# Side-chain substitutions in a minibinder against an oyster ficolin-2-like protein

The target was the ficolin-2-like protein of Saccostrea cucullata.

Target sequence: MVRADCKDLLENGHTNSGVYEIYPNDNDPRPLSVYCDMTTMGGGWTVIQKRVDGSLSFNKDWETYKIGFGSPEQNVWIGNDIIHQLTKGNNSSLYVSITHQNGTSLFELYEKFAISNETEKYKLFLAGTAEGTL

Starting binder: MIYIPFMIIEDDGEEIVYYIRSDGAVFAYNRNTGKAYLAYDRDGNPVDDVEISDDELEELLESDEDDDNIPPIRIRRR

Predicted starting complex, target first:
Amino acid sequence: MVRADCKDLLENGHTNSGVYEIYPNDNDPRPLSVYCDMTTMGGGWTVIQKRVDGSLSFNKDWETYKIGFGSPEQNVWIGNDIIHQLTKGNNSSLYVSITHQNGTSLFELYEKFAISNETEKYKLFLAGTAEGTL
Amino acid sequence: MIYIPFMIIEDDGEEIVYYIRSDGAVFAYNRNTGKAYLAYDRDGNPVDDVEISDDELEELLESDEDDDNIPPIRIRRR
């Protein structure tokens, strides 16, 4: 049973949003706990950054951003190496939404999102046609 | 143009906020120095750290009025 990301979990029948274990790196048998959004835009979204309040400092060094910090239930960065593993196939989309103070929600969907490996300093790649209300 | 913050990173005490502009270009704003740079053009081509104008910076900063308005970053394999 393949469980590399939240899309695999959705396809395996997991339809509730919440925290799940995934195995994003074929060469590492250790699971990673992540938050999966199974409802937005058909579900299957792996949450790579979440910031629910100011209780966790995001003023971290390179090594800490590389390995990840926080908790998928609250504030989290899942780690640059993991994000690279999840996006290296050049077949990942990015979903961004904003809820304004007046309650209005807007969103943007980009076709391609990836970051490079550590040797290339985790360079961001974001390309393709955006869809959304923005 | 509309600028959407979508990723915050911290490196050695500096907060860097990435923004997507509505045409697809990507900007990096360093909150500690107060400067922003075009990182990728709208076609996804990297650009050599071109500092944006004061007018563009002001427009970008009007979009980022509150740190609590940073959405969760969601990715999905197609």

Nothing was measured here: every structure and every effect on binding was computed.

Mutant 1. The Ile75Arg variant was predicted to bind worse than the starting design, which remained the reference, meaning the best design so far. In the binder's fifth strand, Ile75 had hydrogen-bonded to the backbone of target Thr46 and nestled against Ile48, Leu86 and Phe113. The mutant could not be placed reliably, but a long, charged side chain probably suited this hydrophobic site poorly.

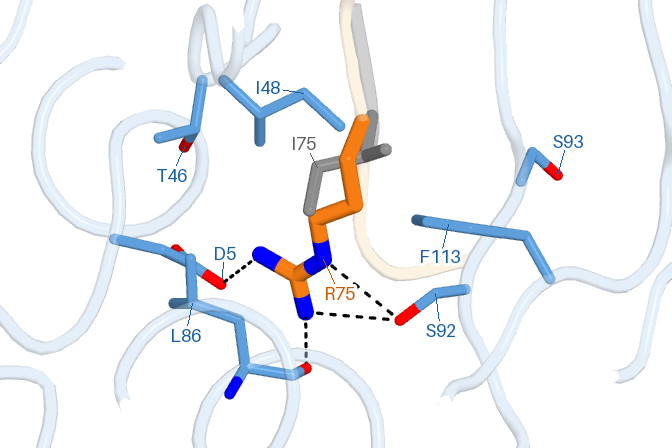
Ile75Arg, with the old side chain gray, the new one orange and target residues, including Ile48, Leu86 and Phe113, blue. Here and below, any dashes link polar atoms that lie close in one sampled model; only those that persist from model to model count as bonds in the text.

Mutant 2. With Ile75Thr, predicted recognition of the target roughly equalled that of the reference, which was retained. Threonine gave up target Ile48 and Leu86, kept Thr46 and Phe113, and hydrogen-bonded to the Ser93 backbone. That bond may have offset the lost packing.

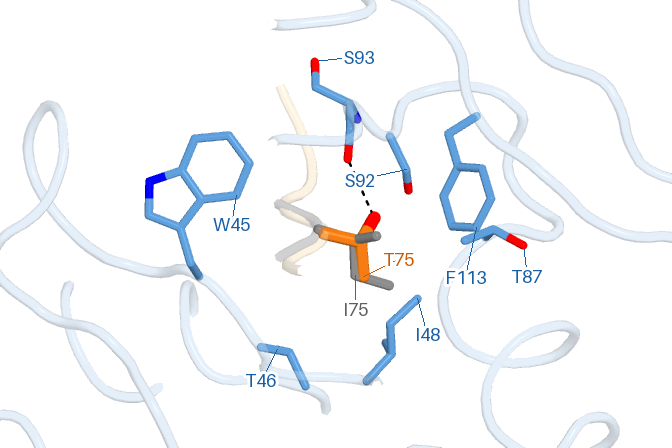
Ile75Thr beside target Thr46, Ser93 and Phe113.

Mutant 3. In the Phe6Val variant, the modelled interaction was preserved, and the reference stood. The first-strand phenylalanine had rested on target Leu124, whereas valine only grazed Trp77. The ring seemed dispensable in this background.

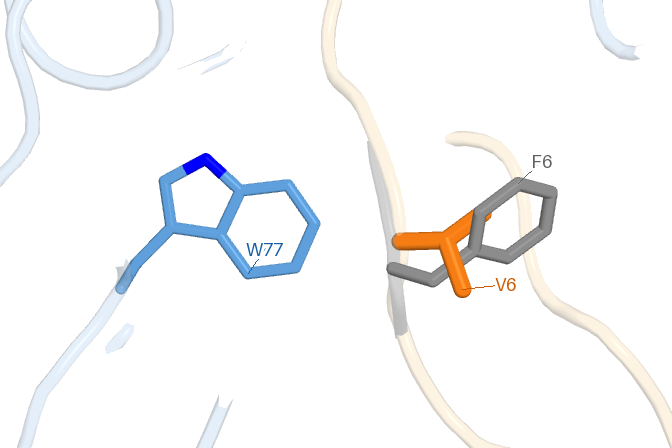
Phe6Val near target Trp77, with the old binder overlaid on the new pose.

Mutant 4. The binder bearing Ile73Asn was predicted to engage the target about as tightly as the reference, and was set aside. This fifth-strand residue traded packing against target Ile48 for Val96 but kept its backbone bonds to Ile48 and Gln49. Such bonds need no particular side chain, which may explain the tolerance.

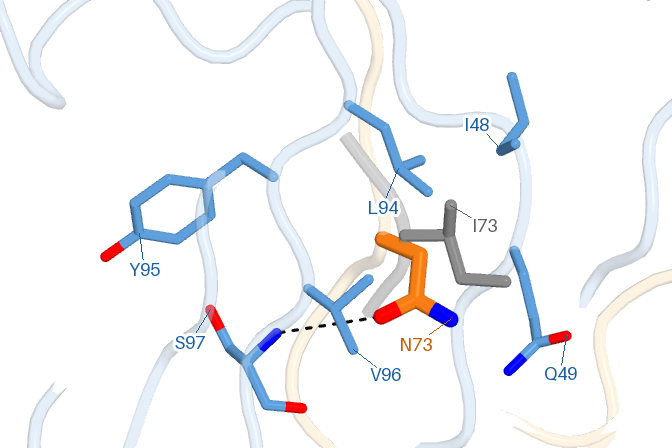
Ile73Asn beside target Ile48, Gln49 and Val96.

Mutant 5. The Ile2Gln/Ile73Met variant was computed to bind about as well as the reference and was not kept. Loop position 2 made no lasting contact before or after. Flexible, hydrophobic Met73 retained the isoleucine's contacts and also reached target Leu94, without evident benefit.

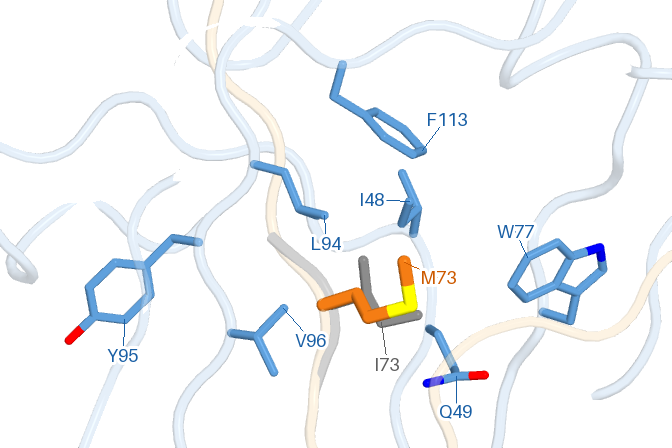
Ile73Met beside target Ile48, Gln49 and Leu94.

Mutant 6. With Tyr18Gly, predicted recognition was on a par with the reference, which stayed. Removing this second-strand ring abolished its packing against target Leu124, suggesting that the contact contributed little.

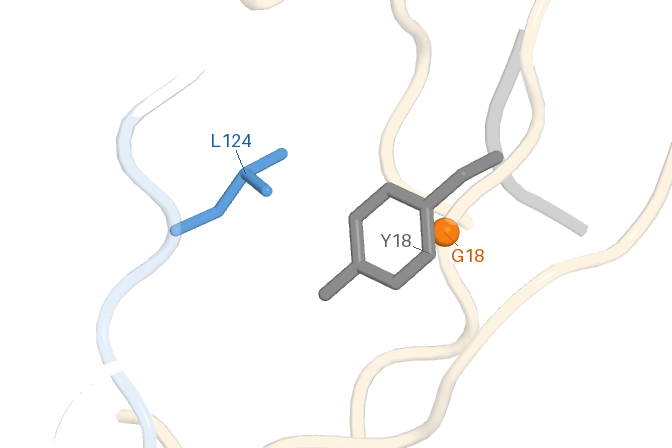
Tyr18Gly near target Leu124.

Mutant 7. In the Phe6Trp variant, the computed interaction was maintained, leaving the reference unchanged. The larger ring kept target Leu124 and added Trp77, Leu94 and Phe113, while its backbone bonded to Gln49. With valine and tryptophan both neutral, size apparently mattered little here.

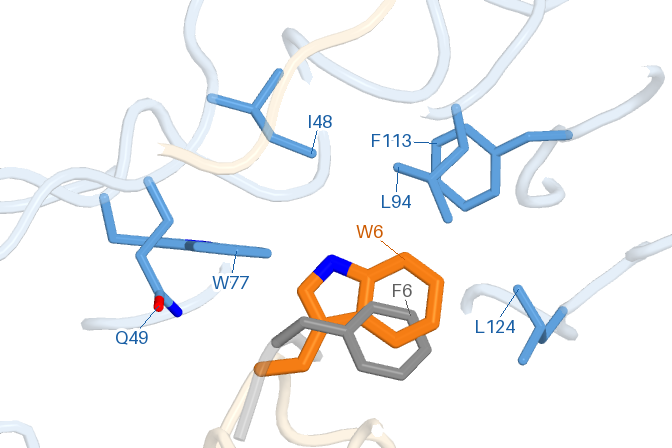
Phe6Trp among target Trp77, Leu94, Phe113 and Leu124, with the old binder overlaid on the new pose.

Mutant 8. The binder bearing Ile4Tyr/Met7Trp was expected to hold the target about as tightly as the reference, and was not adopted. In the first strand, Tyr4 lay against target Ile98 as isoleucine had. Binder Trp7 kept target Trp77 but exchanged Leu124 for Ile83 and Ile115, plausibly an even hydrophobic trade.

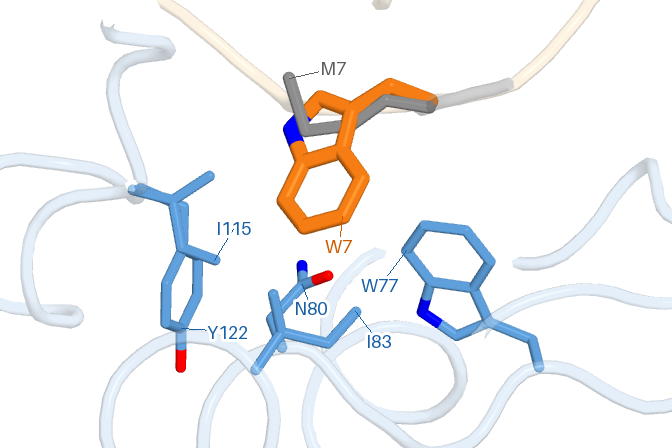
Met7Trp near target Trp77, Ile83 and Ile115, with the old binder overlaid on the new pose.

Mutant 9. The Met7Gln variant was predicted to bind about equally well, so the reference remained. Glutamine left target Trp77 and Leu124, touched Ile115, and hydrogen-bonded to Asn80 and the Tyr122 backbone. These polar partners may have compensated for the lost hydrophobic contact.

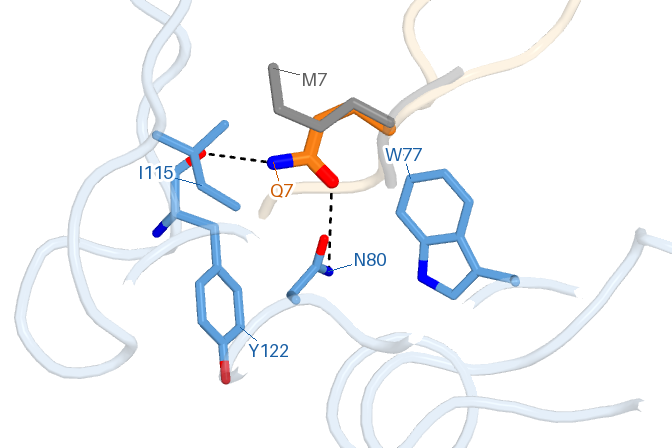
Met7Gln near target Asn80, Ile115 and Tyr122, with the old binder overlaid on the new pose.

Mutant 10. With Asp11Glu/Pro71Thr, predicted recognition improved, and this mutant became the reference. First-strand position 11 had no stable contact either way. In the fifth strand, Thr71 kept target Ile98, lost packing against Ser97 and formed a backbone bond with Arg51, perhaps because threonine has the amide hydrogen that proline lacks. Binder Glu10 also gained a salt bridge to target Lys121. Neither substitution was tested alone, so credit could not be assigned.

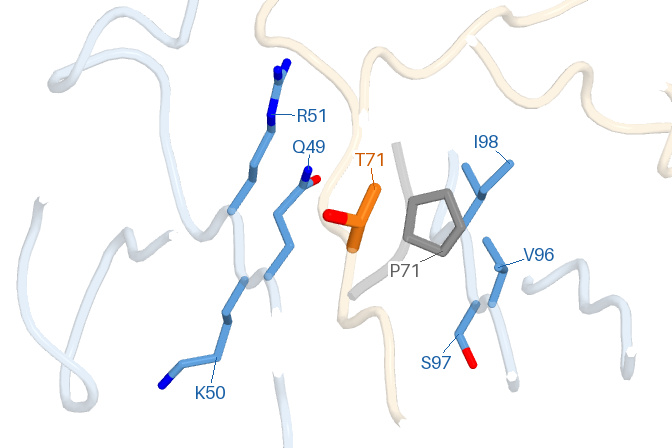
Pro71Thr beside target Arg51, Ser97 and Ile98.

Mutant 11. In the Arg78Ala variant, the modelled interaction was preserved, and the reference kept its arginine. The binder's last residue stopped packing against target Asn91 but retained backbone bonds to Lys7 and Asn91, so its side chain appeared to add little.

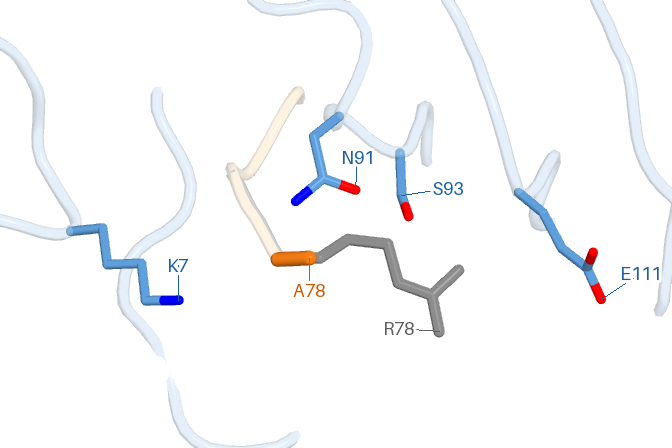
Arg78Ala near target Lys7 and Asn91.

Mutant 12. The binder bearing Pro72Ile was predicted to engage the target far more tightly than the reference, and replaced it. Proline had leaned on target Ser97; isoleucine kept the fifth strand's backbone bond to that residue while packing against Val47 and Lys50. Its branched, strand-favoring side chain probably suited both the conformation and the surface. Contacts also shifted elsewhere: binder Pro5 gained target Phe58, binder Phe6 gained target Leu94 and Phe113, and binder Tyr40 and Asp43 lost hydrogen bonds.

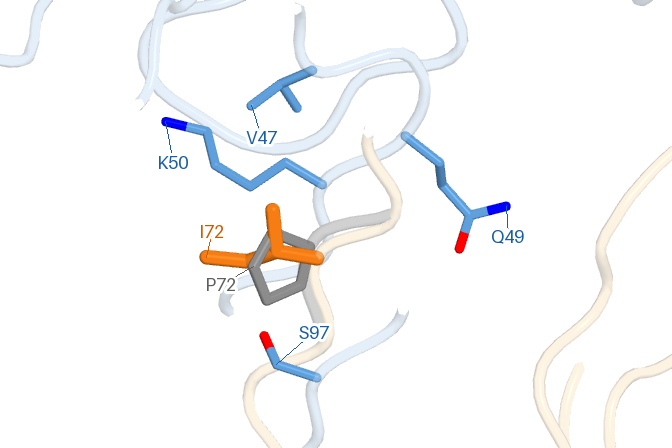
Pro72Ile beside target Val47, Lys50 and Ser97.

Mutant 13. The Ile9Ala variant was computed to bind better and became the reference. Both side chains touched target Tyr122 from the first strand. Elsewhere, binder Glu15 gained target Trp62, while binder Met7 lost target Phe113. A smaller residue may have let the strand settle, though the contacts did not clearly explain the gain.

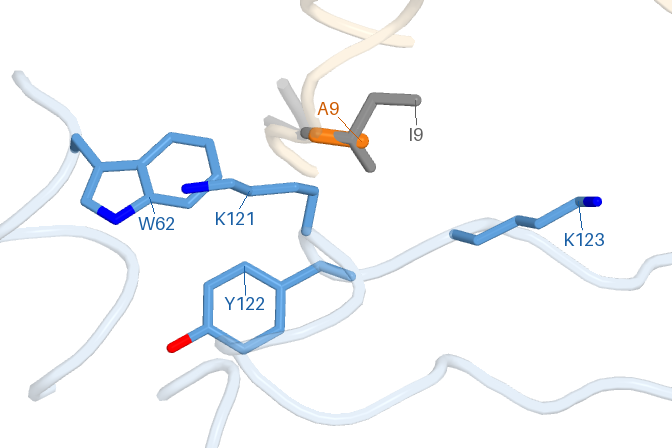
Ile9Ala near target Trp62, Lys121 and Tyr122.

Mutant 14. With Ile20Val/Asn69Asp, predicted recognition was poorer than in the reference, and both were dropped. Second-strand Val20 packed against target Val96 and Tyr110, which isoleucine had only brushed. Loop residue Asp69 kept the asparagine's contacts with target Ile98 and His100, including the hydrogen bond to the histidine. The contacts did not account for the decline, and either substitution could have caused it.

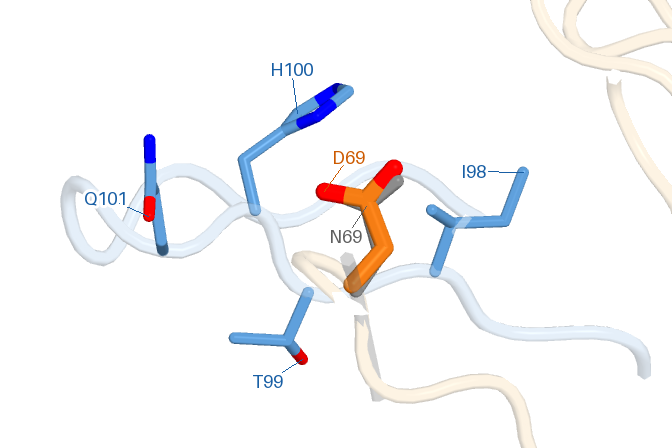
Asn69Asp beside target Ile98 and His100.

Mutant 15. In the Ala9Tyr/Arg31Ser variant, the modelled interaction was greatly weakened, so the reference stood. Tyr9 lost the alanine's contact with target Tyr122 and merely skimmed Trp62 and Lys121. In a binder loop, Ser31 lost the arginine's hydrogen bonds to target Asn59 and the Lys60 backbone. The backbone bond between binder Glu10 and target Lys121 also disappeared. Crowding by tyrosine, serine's short reach, or both could have been responsible.

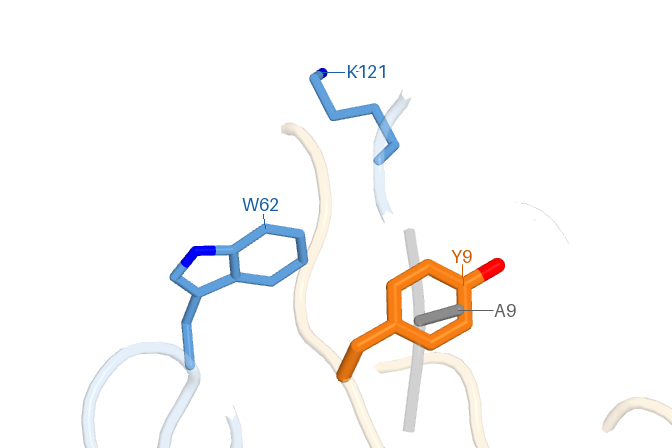
Ala9Tyr near target Trp62 and Lys121, with the old binder overlaid on the new pose.

Mutant 16. The binder bearing Ile73Leu/Arg76Trp was predicted to engage the target about as tightly as the reference, and was not carried forward. Leu73 lost target Leu94. Further along the fifth strand, Trp76 still lay against target Gly44 and Trp45, adding Lys7 but losing a hydrogen bond to Met41. Both positions kept their backbone pairing, which perhaps mattered more.

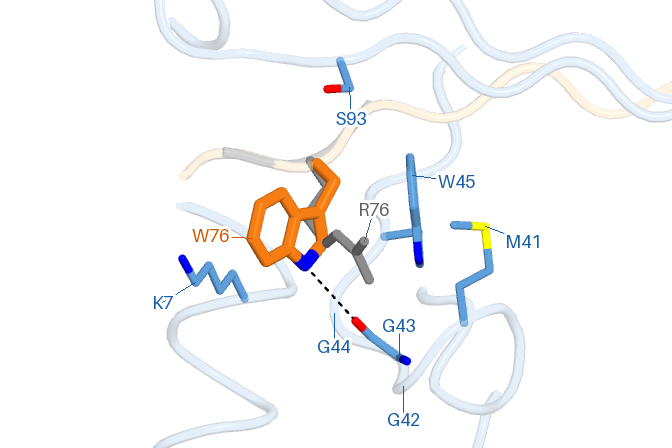
Arg76Trp beside target Lys7, Gly44 and Trp45.

Mutant 17. The Ile70Pro variant was expected to bind about as well as the reference, which was retained. At the start of the fifth strand, packing moved from target Val52 to Thr99, and the backbone bond with Thr99 survived. That bond presumably used the binder's carbonyl, which proline also provides.

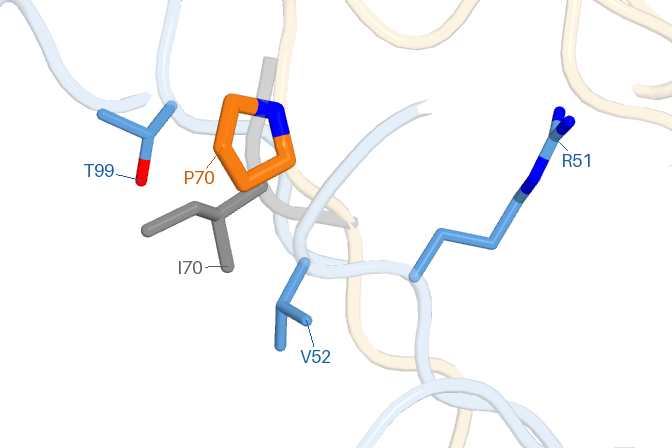
Ile70Pro near target Val52 and Thr99.

The best design was mutant 13, carrying Ile9Ala/Asp11Glu/Pro71Thr/Pro72Ile. It was predicted to bind far better than the starting design, with a confidently modelled interface.

Final binder: MIYIPFMIAEEDGEEIVYYIRSDGAVFAYNRNTGKAYLAYDRDGNPVDDVEISDDELEELLESDEDDDNITIIRIRRR

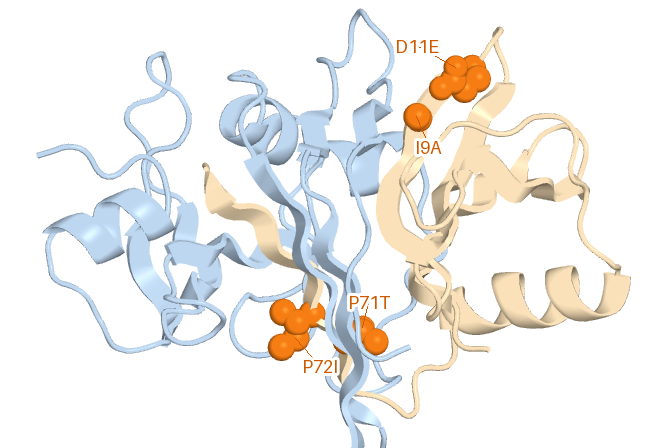
The final complex, with the target pale blue, the binder pale orange and the substituted side chains as orange spheres.

The predictions favored a binder whose fifth strand paired its backbone with two target segments, around Thr46 to Arg51 and Ser93 to Thr99. Within that strand, they most clearly preferred isoleucine to proline at position 72, against target Val47 and Lys50. Binder Thr71, introduced together with Glu11, was also favored. Position 75 accepted isoleucine or threonine facing target Phe113, while positions 70, 73 and 76 tolerated different side chains that left their backbone bonds intact.

The binder's first strand covered a second, largely hydrophobic surface, where positions 6 and 7 were permissive in the starting background and a small residue was preferred at 9, beside target Tyr122. Extra contacts alone did not reliably improve predicted binding. The changes to avoid were arginine at binder position 75 and the pairs Ile20Val/Asn69Asp and, above all, Ala9Tyr/Arg31Ser.